# Substitutions in a minibinder against ThiS

Target, the thiamine biosynthesis protein ThiS (Terrabacteria group): MKINGQTAELVKTITLEEFLIEKNYNLSRIAVELNGVIVPKGKFAGIVLNDADCLEIVSFVGGG

Starting binder, 83 residues: MSERGRYYITKALEGAADRMKKAPDKKAYLLSVRNEIKRYVPSERADRLMEMLLRAYVVYGEISEEEAQLFKNIVEEVAAENQ

Predicted starting complex, target first:
């Protein structure tokens, strides 16, 4: 998959929410675009990531 | 784009919704944000990131759709007026 233009490998089945927590993103302070569509924060847990997915993630704070 | 570039783009956008609402000159503020992003990415990507942010701010409840349209018009002006 691609994240902010960089290739990343999914090791296991993981939701968007689980992925963001694992990468230490502050979920209250980010914007996530999945395949060109803004993902509402309530939907993060319902999305399972795929190897073909393209994420754009922007954090609003340096503490991330 | 480098990890350092993403960090500085993140810093430029910190609290941007609130700053856009409070800025006495919203066009000058948005130009400054665009210029900071352009230090790390081409202009087209900077403009896409700014548009993504406005859409995200509406979806996340940070600004109204009316505010987003106002800011989008200003962002388009800034993009058209700069090389």
């Amino acid at each position: 998959m691609k994240i902010n233009g960089q290739t990343a490998e999914l090791v296991k089945t993981i939701t968007l929410e689980e992925f963001l927590i694992e990468k230490n993103y502050n979920l209250s302070r980010i914007a996530v675009e999945l395949n060109g569509v803004i993902v509402p924060k309530g939907k993060f847990a319902g999305i399972v990531l795929n190897d073909a997915d393209c994420l754009e993630i922007v954090s609003f704070v340096g503490g991330g | 784009m480098s990890e350092r570039g993403r960090y500085y783009i993140t810093k430029a956008l910190e609290g941007a919704a609130d700053r856009m609402k409070k800025a006495p000159d919203k066009k000058a503020y948005l130009l400054s944000v665009r210029n900071e992003i352009k230090r790390y990415v081409p202009s087209e990507r900077a403009d896409r990131l700014m548009e993504m942010l406005l859409r995200a701010y509406v979806v996340y409840g940070e600004i109204s759709e009316e505010e987003a349209q106002l800011f989008k018009n200003i962002v388009e002006e800034v993009a058209a007026e700069n090389q």

The target site comprised a largely hydrophobic strand surface (A31, V58), its flanking loops (I38, P40, F60, V61) and the acidic E33 and E56. Binder helix 3 covered most of it, with helix 1 alongside.

Nothing was measured in the laboratory; all structures and outcomes were computed. Each design was compared with the reference, the best binder so far. Residues belong to the binder unless labelled as the target's.

## E14R, A56G and Y60H

E14 in helix 1 contacted target F60 and V61. In helix 3, A56 touched target I38, while Y60 packed against target A31, I38, P40 and K41 and hydrogen-bonded to the backbone of target V32 and V39. These substitutions were predicted to impair engagement, and no reliable pose emerged. Charge reversal, a helix-loosening glycine and a shorter ring could each have contributed.

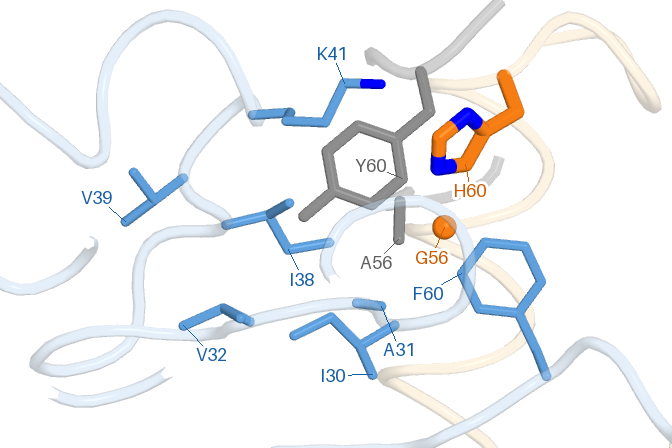
Y60H and A56G near target A31, V32, I38 and V39, with old side chains gray, new ones orange and target residues blue. Throughout, dashed lines are the polar contacts of just the one model drawn; the discussion ignores those that don't recur across predictions.

## T10V, A17V and S43N

T10 in helix 1 lay against target S59; A17 and the loop residue S43 had no persistent target contact. Predicted binding was stronger, and this design became the reference.

V10 packed against target V58 and F60, while V17 and N43 stayed clear. R6 gained a hydrogen bond to the backbone of target I57, Y7 reached target V61, and E14 exchanged its contact with target V61 for a salt bridge to target R29. Replacing a hydroxyl with a methyl plausibly suited these nonpolar neighbors, although T10V was not isolated.

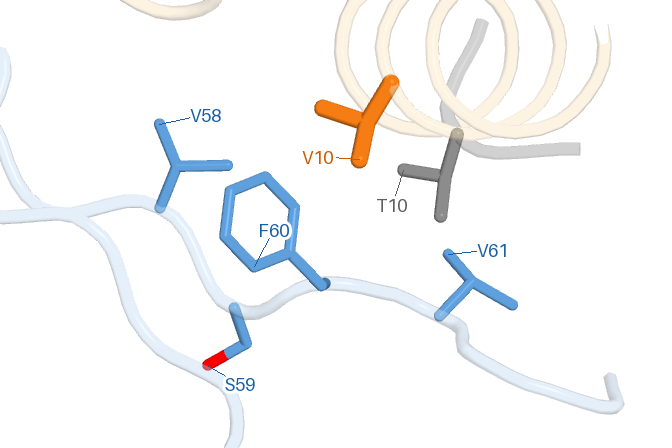
T10V near target V58, S59, F60 and V61, with the old binder superposed on the new pose.

## A12F

A12 in helix 1 made no lasting target contact. The computed outcome was a gain in binding, and A12F was carried forward. F12 did not engage the target either, so its contacts offered no explanation; better packing within the binder was one possibility.

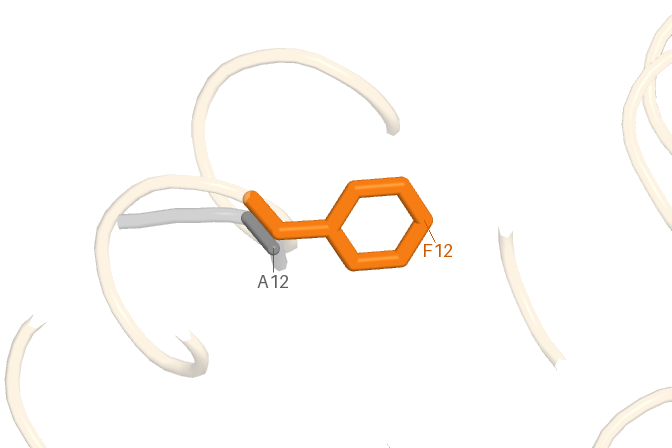
A12F, with no target residue close enough to draw.

## R6F, L53A and Y60T

R6 in helix 1 hydrogen-bonded to target N4 and the backbone of target I57. L53 in helix 3 contacted target V58 and F60, and Y60 lay against the target's I38 loop. The predictions rated this design far below the reference, with no dependable pose. Alanine and threonine probably left hydrophobic surface uncovered, and phenylalanine could not supply arginine's hydrogen bonds.

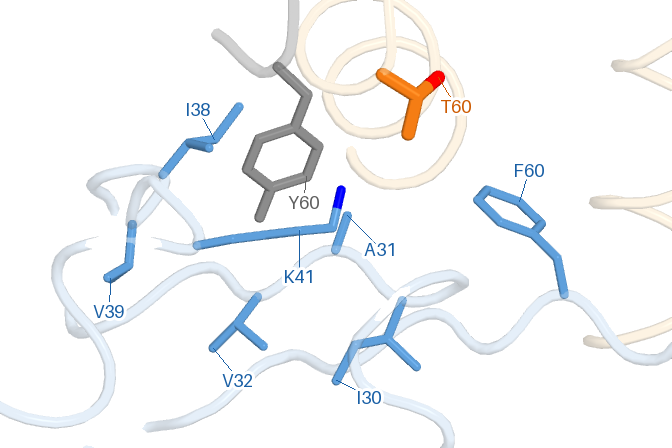
Y60T near target A31, V32, I38 and V39.

## R48H, M52W and A56T

In helix 3, R48 lacked a steady partner, M52 spanned target A31, E33, I38, E56 and V58, and A56 touched target I38. Engagement was predicted to be severely impaired, and placement was uncertain. A rigid indole and a branched threonine may have crowded the space around target I38.

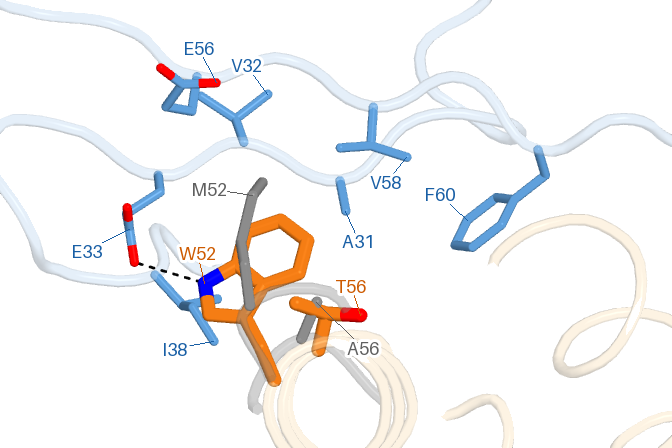
M52W and A56T near target A31, E33, I38, E56 and V58.

## E66R

E66 in helix 4 had no consistent target contact. Modelled binding was much weaker, without a trustworthy pose. The contacts did not explain this result, although the charge reversal might have disturbed the binder's own fold.

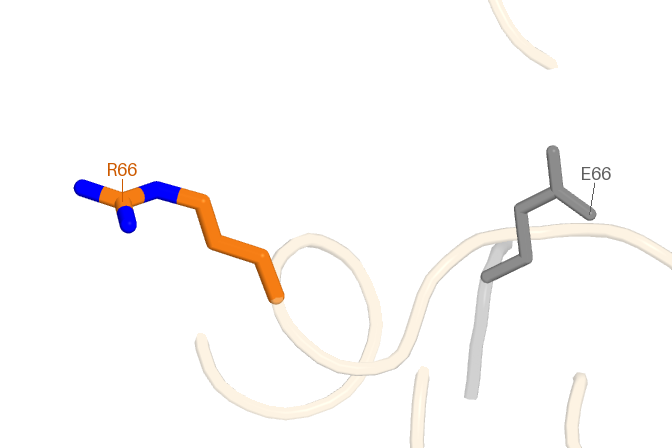
E66R superposed on the reference pose, with no target residue close enough to draw.

## R48I, L53M and Y60F

R48 sat away from the target, L53 touched target V58 and F60, and Y60 bonded to the backbone of target V32 and V39. The computed result was a large loss of binding, with no settled pose. Phenylalanine kept the ring but lacked the hydroxyl that presumably made those bonds, though the other substitutions could also have mattered.

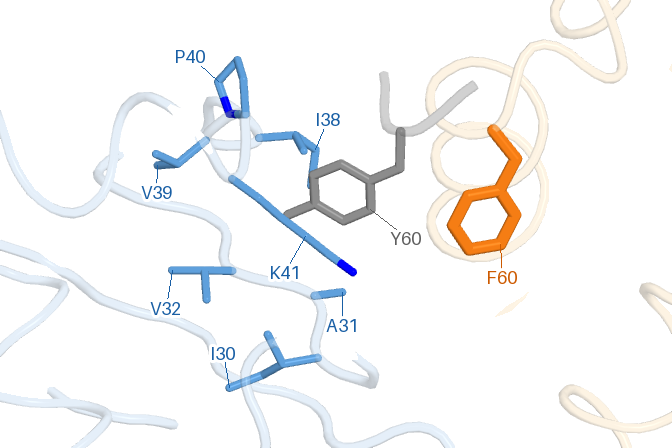
Y60F near target V32, I38, V39 and P40, superposed on the reference pose.

## E14N, L53F and Y60L

In the current reference, E14 packed against target F60 and V61 and hydrogen-bonded to the backbone of target V61 and G62. L53 contacted target V58 and F60, and Y60 the target's I38 loop. This combination ranked as a far poorer predicted binder and could not be placed reliably. Asparagine may have been too short to reach the backbone, leucine offered no hydroxyl, and phenylalanine added bulk.

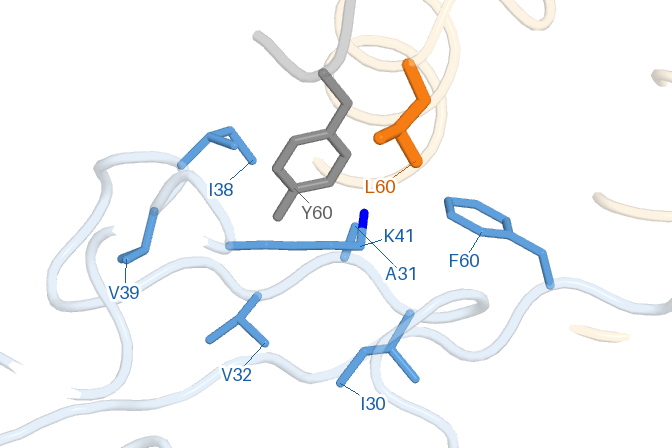
Y60L near target A31, V32, I38 and V39.

## M52K

M52 lay across target A31, I38 and V58, between target E33 and E56. Lysine was expected to impair engagement greatly, and no credible pose remained. This single substitution isolated the position. Despite the nearby glutamates, burying a charge against three hydrophobic residues was probably too costly.

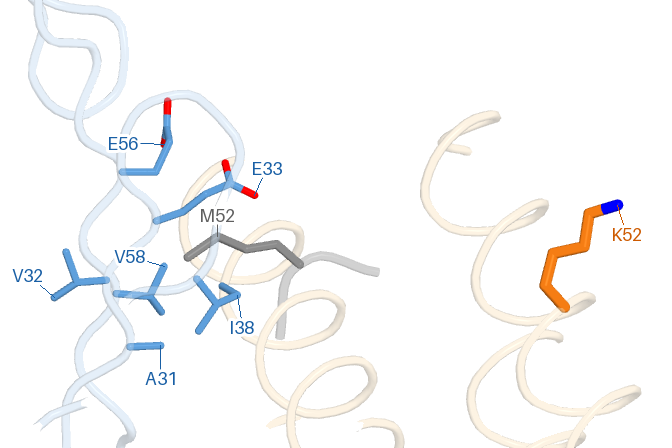
M52K near target A31, E33, I38, E56 and V58, superposed on the reference pose.

## L53F, R55F and V59I

Along helix 3, L53 contacted target V58 and F60, R55 formed a salt bridge with target E33, and V59 touched target I38 and P40. Predicted binding was far weaker and the pose unresolved. R55F removed the charge needed for the salt bridge, while the other two larger side chains may have fitted poorly.

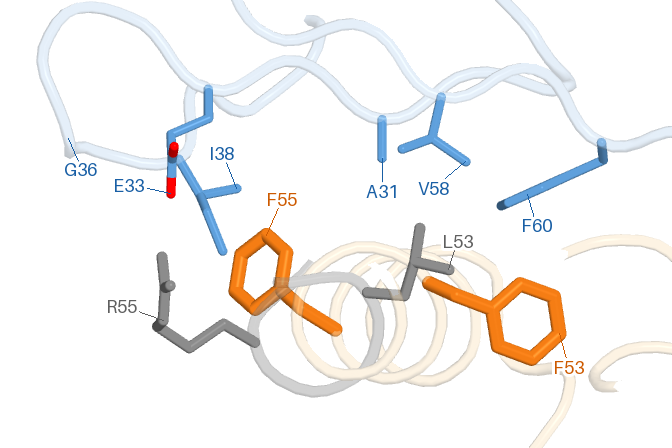
L53F and R55F near target E33, I38, V58 and F60.

## Y7V, Y57T and Y60R

These tyrosines contacted target V61 (Y7), target F60 (Y57, helix 3) and the target's I38 loop (Y60). The modelled outcome was a steep loss of binding, with no convincing pose. Removing the rings probably sacrificed packing, and arginine may have been repelled by target K41.

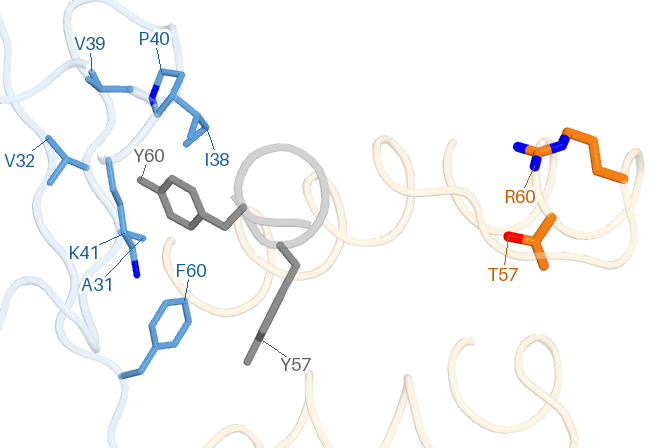
Y60R and Y57T near target I38, P40, K41 and F60, superposed on the reference pose.

## L53M, A56S and V59I

L53 rested on target V58 and F60, A56 on target I38, and V59 on target I38 and P40. The predictions judged this design much worse for binding and left its placement uncertain. Each substitution was conservative, suggesting that this closely packed face tolerated little change in shape or polarity.

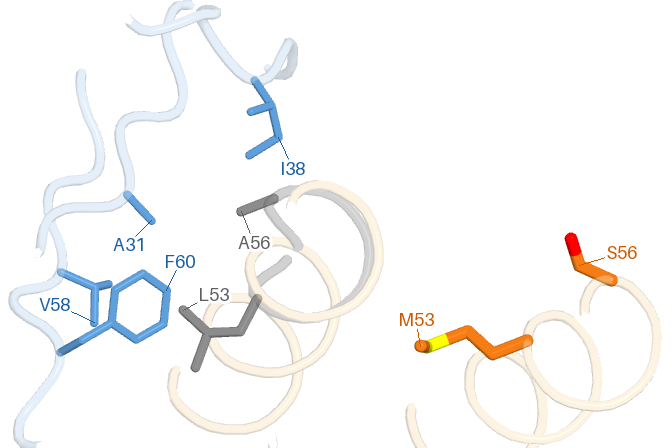
L53M and A56S near target A31, I38, V58 and F60, superposed on the reference pose.

## R6S, M52R and L53W

R6 bonded to target N4 and I57, while M52 and L53 together covered target A31, I38, V58 and F60. Engagement was predicted to fall sharply, and no reliable pose was found. Arginine at 52 probably shared lysine's difficulty with burial, and tryptophan may have overfilled the neighboring space.

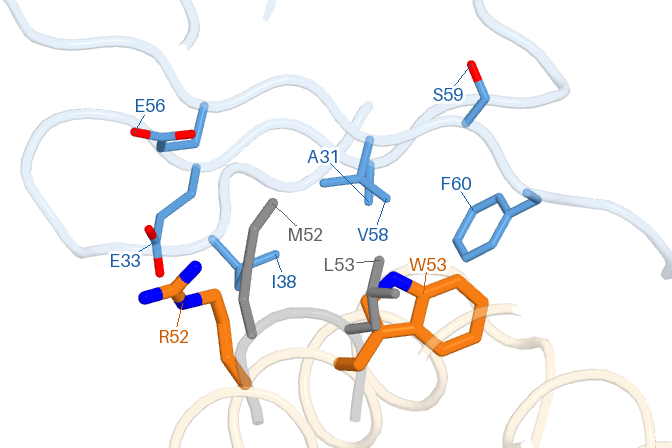
M52R and L53W near target A31, I38, V58 and F60.

## V10Y, R55K and Y60V

V10 contacted target V58 and F60, R55 paired with target E33, and Y60 bonded to the target backbone at V32 and V39. Computed binding was much weaker, with no well-defined pose. Lysine preserved the charge at 55, so added bulk at 10 or the missing tyrosine at 60 seemed likelier causes.

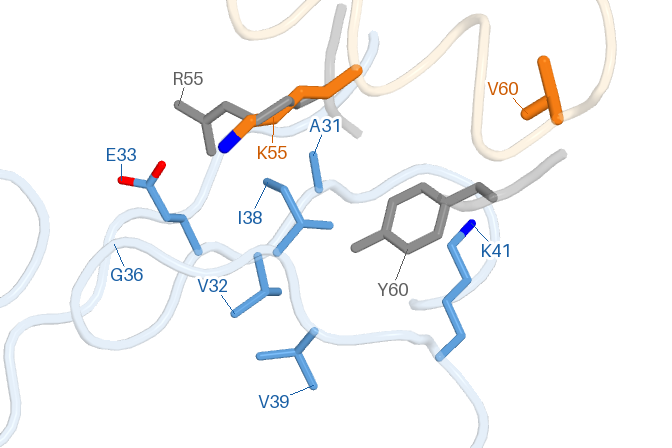
Y60V and R55K near target V32, E33, I38 and V39, superposed on the reference pose.

## R6V, N35D and D47Y

R6 hydrogen-bonded to target N4 and the backbone of target I57; N35 (helix 2) and D47 (helix 3) had no regular target contact. The predicted outcome was a large gain in binding, and all three substitutions entered the reference.

V6 only grazed target V58, and D35 and Y47 remained off the interface. V10 shifted from target V58 to V61, and R55 gained a hydrogen bond to the backbone of target G36. R6's hydrogen bonds thus appeared dispensable. The helices may have seated better, but no one substitution could be credited.

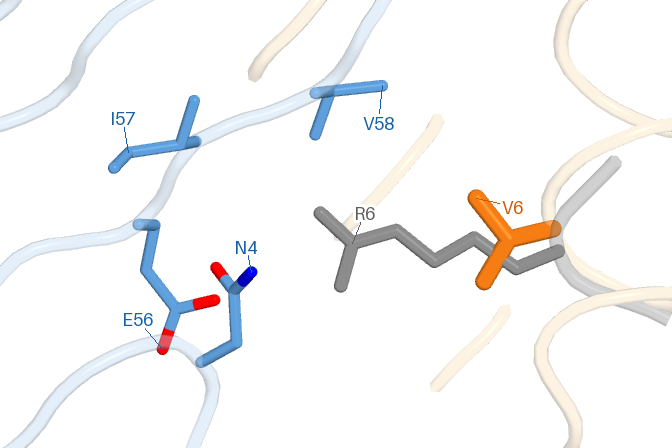
R6V near target N4, E56, I57 and V58.

## Y7F, L53Y and Y60M

Y7 touched target V61, L53 target V58 and F60, and Y60 the target's I38 loop. This design was rated a far weaker predicted binder and lacked a dependable pose. Methionine could not reproduce tyrosine's ring or hydroxyl at 60, while tyrosine at 53 may have been too large and polar.

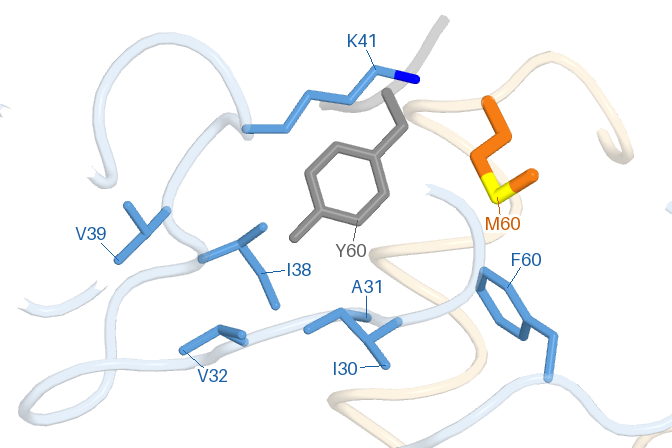
Y60M near target A31, V32, I38 and V39.

## K11L, E14N and M52S

K11 in helix 1 brushed target V61, E14 bonded to the backbone of target V61 and G62, and M52 covered target A31, I38 and V58. Engagement was expected to be strongly impaired, and the pose was indeterminate. Serine probably left a hydrophobic gap, and asparagine may have weakened the backbone bonds.

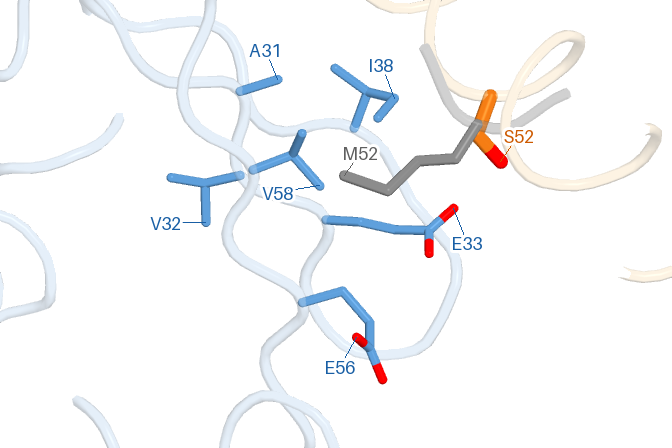
M52S near target A31, E33, I38, E56 and V58.

## Final design and target preferences

The best design carried R6V, T10V, A12F, A17V, N35D, S43N and D47Y. Its predicted binding far exceeded that of the starting binder, and its interface was modelled with confidence.

Final sequence: MSERGVYYIVKFLEGAVDRMKKAPDKKAYLLSVRDEIKRYVPNERAYRLMEMLLRAYVVYGEISEEEAQLFKNIVEEVAAENQ

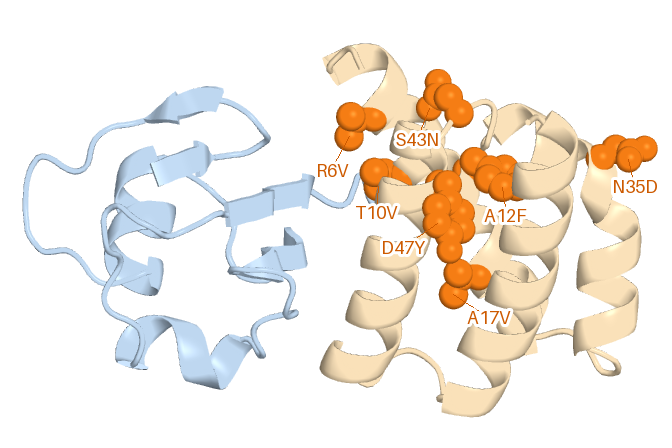
The final complex, with the target pale blue, the binder pale orange and side chains differing from the start as orange spheres.

The predictions favored preserving the contact face of helix 3. Position 52 suited a flexible, uncharged methionine over target A31, I38 and V58. Position 60 suited tyrosine, with a ring for packing and a hydroxyl for the backbone of target V32 and V39. Leucines at 49 and 53, a small A56, V59 and the aromatic Y57 completed the hydrophobic surface, while R55 paired with target E33. In helix 1, the predictions favored Y7 and a compact, nonpolar V10 against the target's F60–V61 loop, with E14 bonding to its backbone.

The predictions disfavored charge at 52, loss of tyrosine at 60, and changes in size or polarity at 53 and 56, although only M52K was tested alone among these. Positions outside the interface also mattered in both directions: the predictions favored phenylalanine at 12 and strongly disfavored arginine at 66.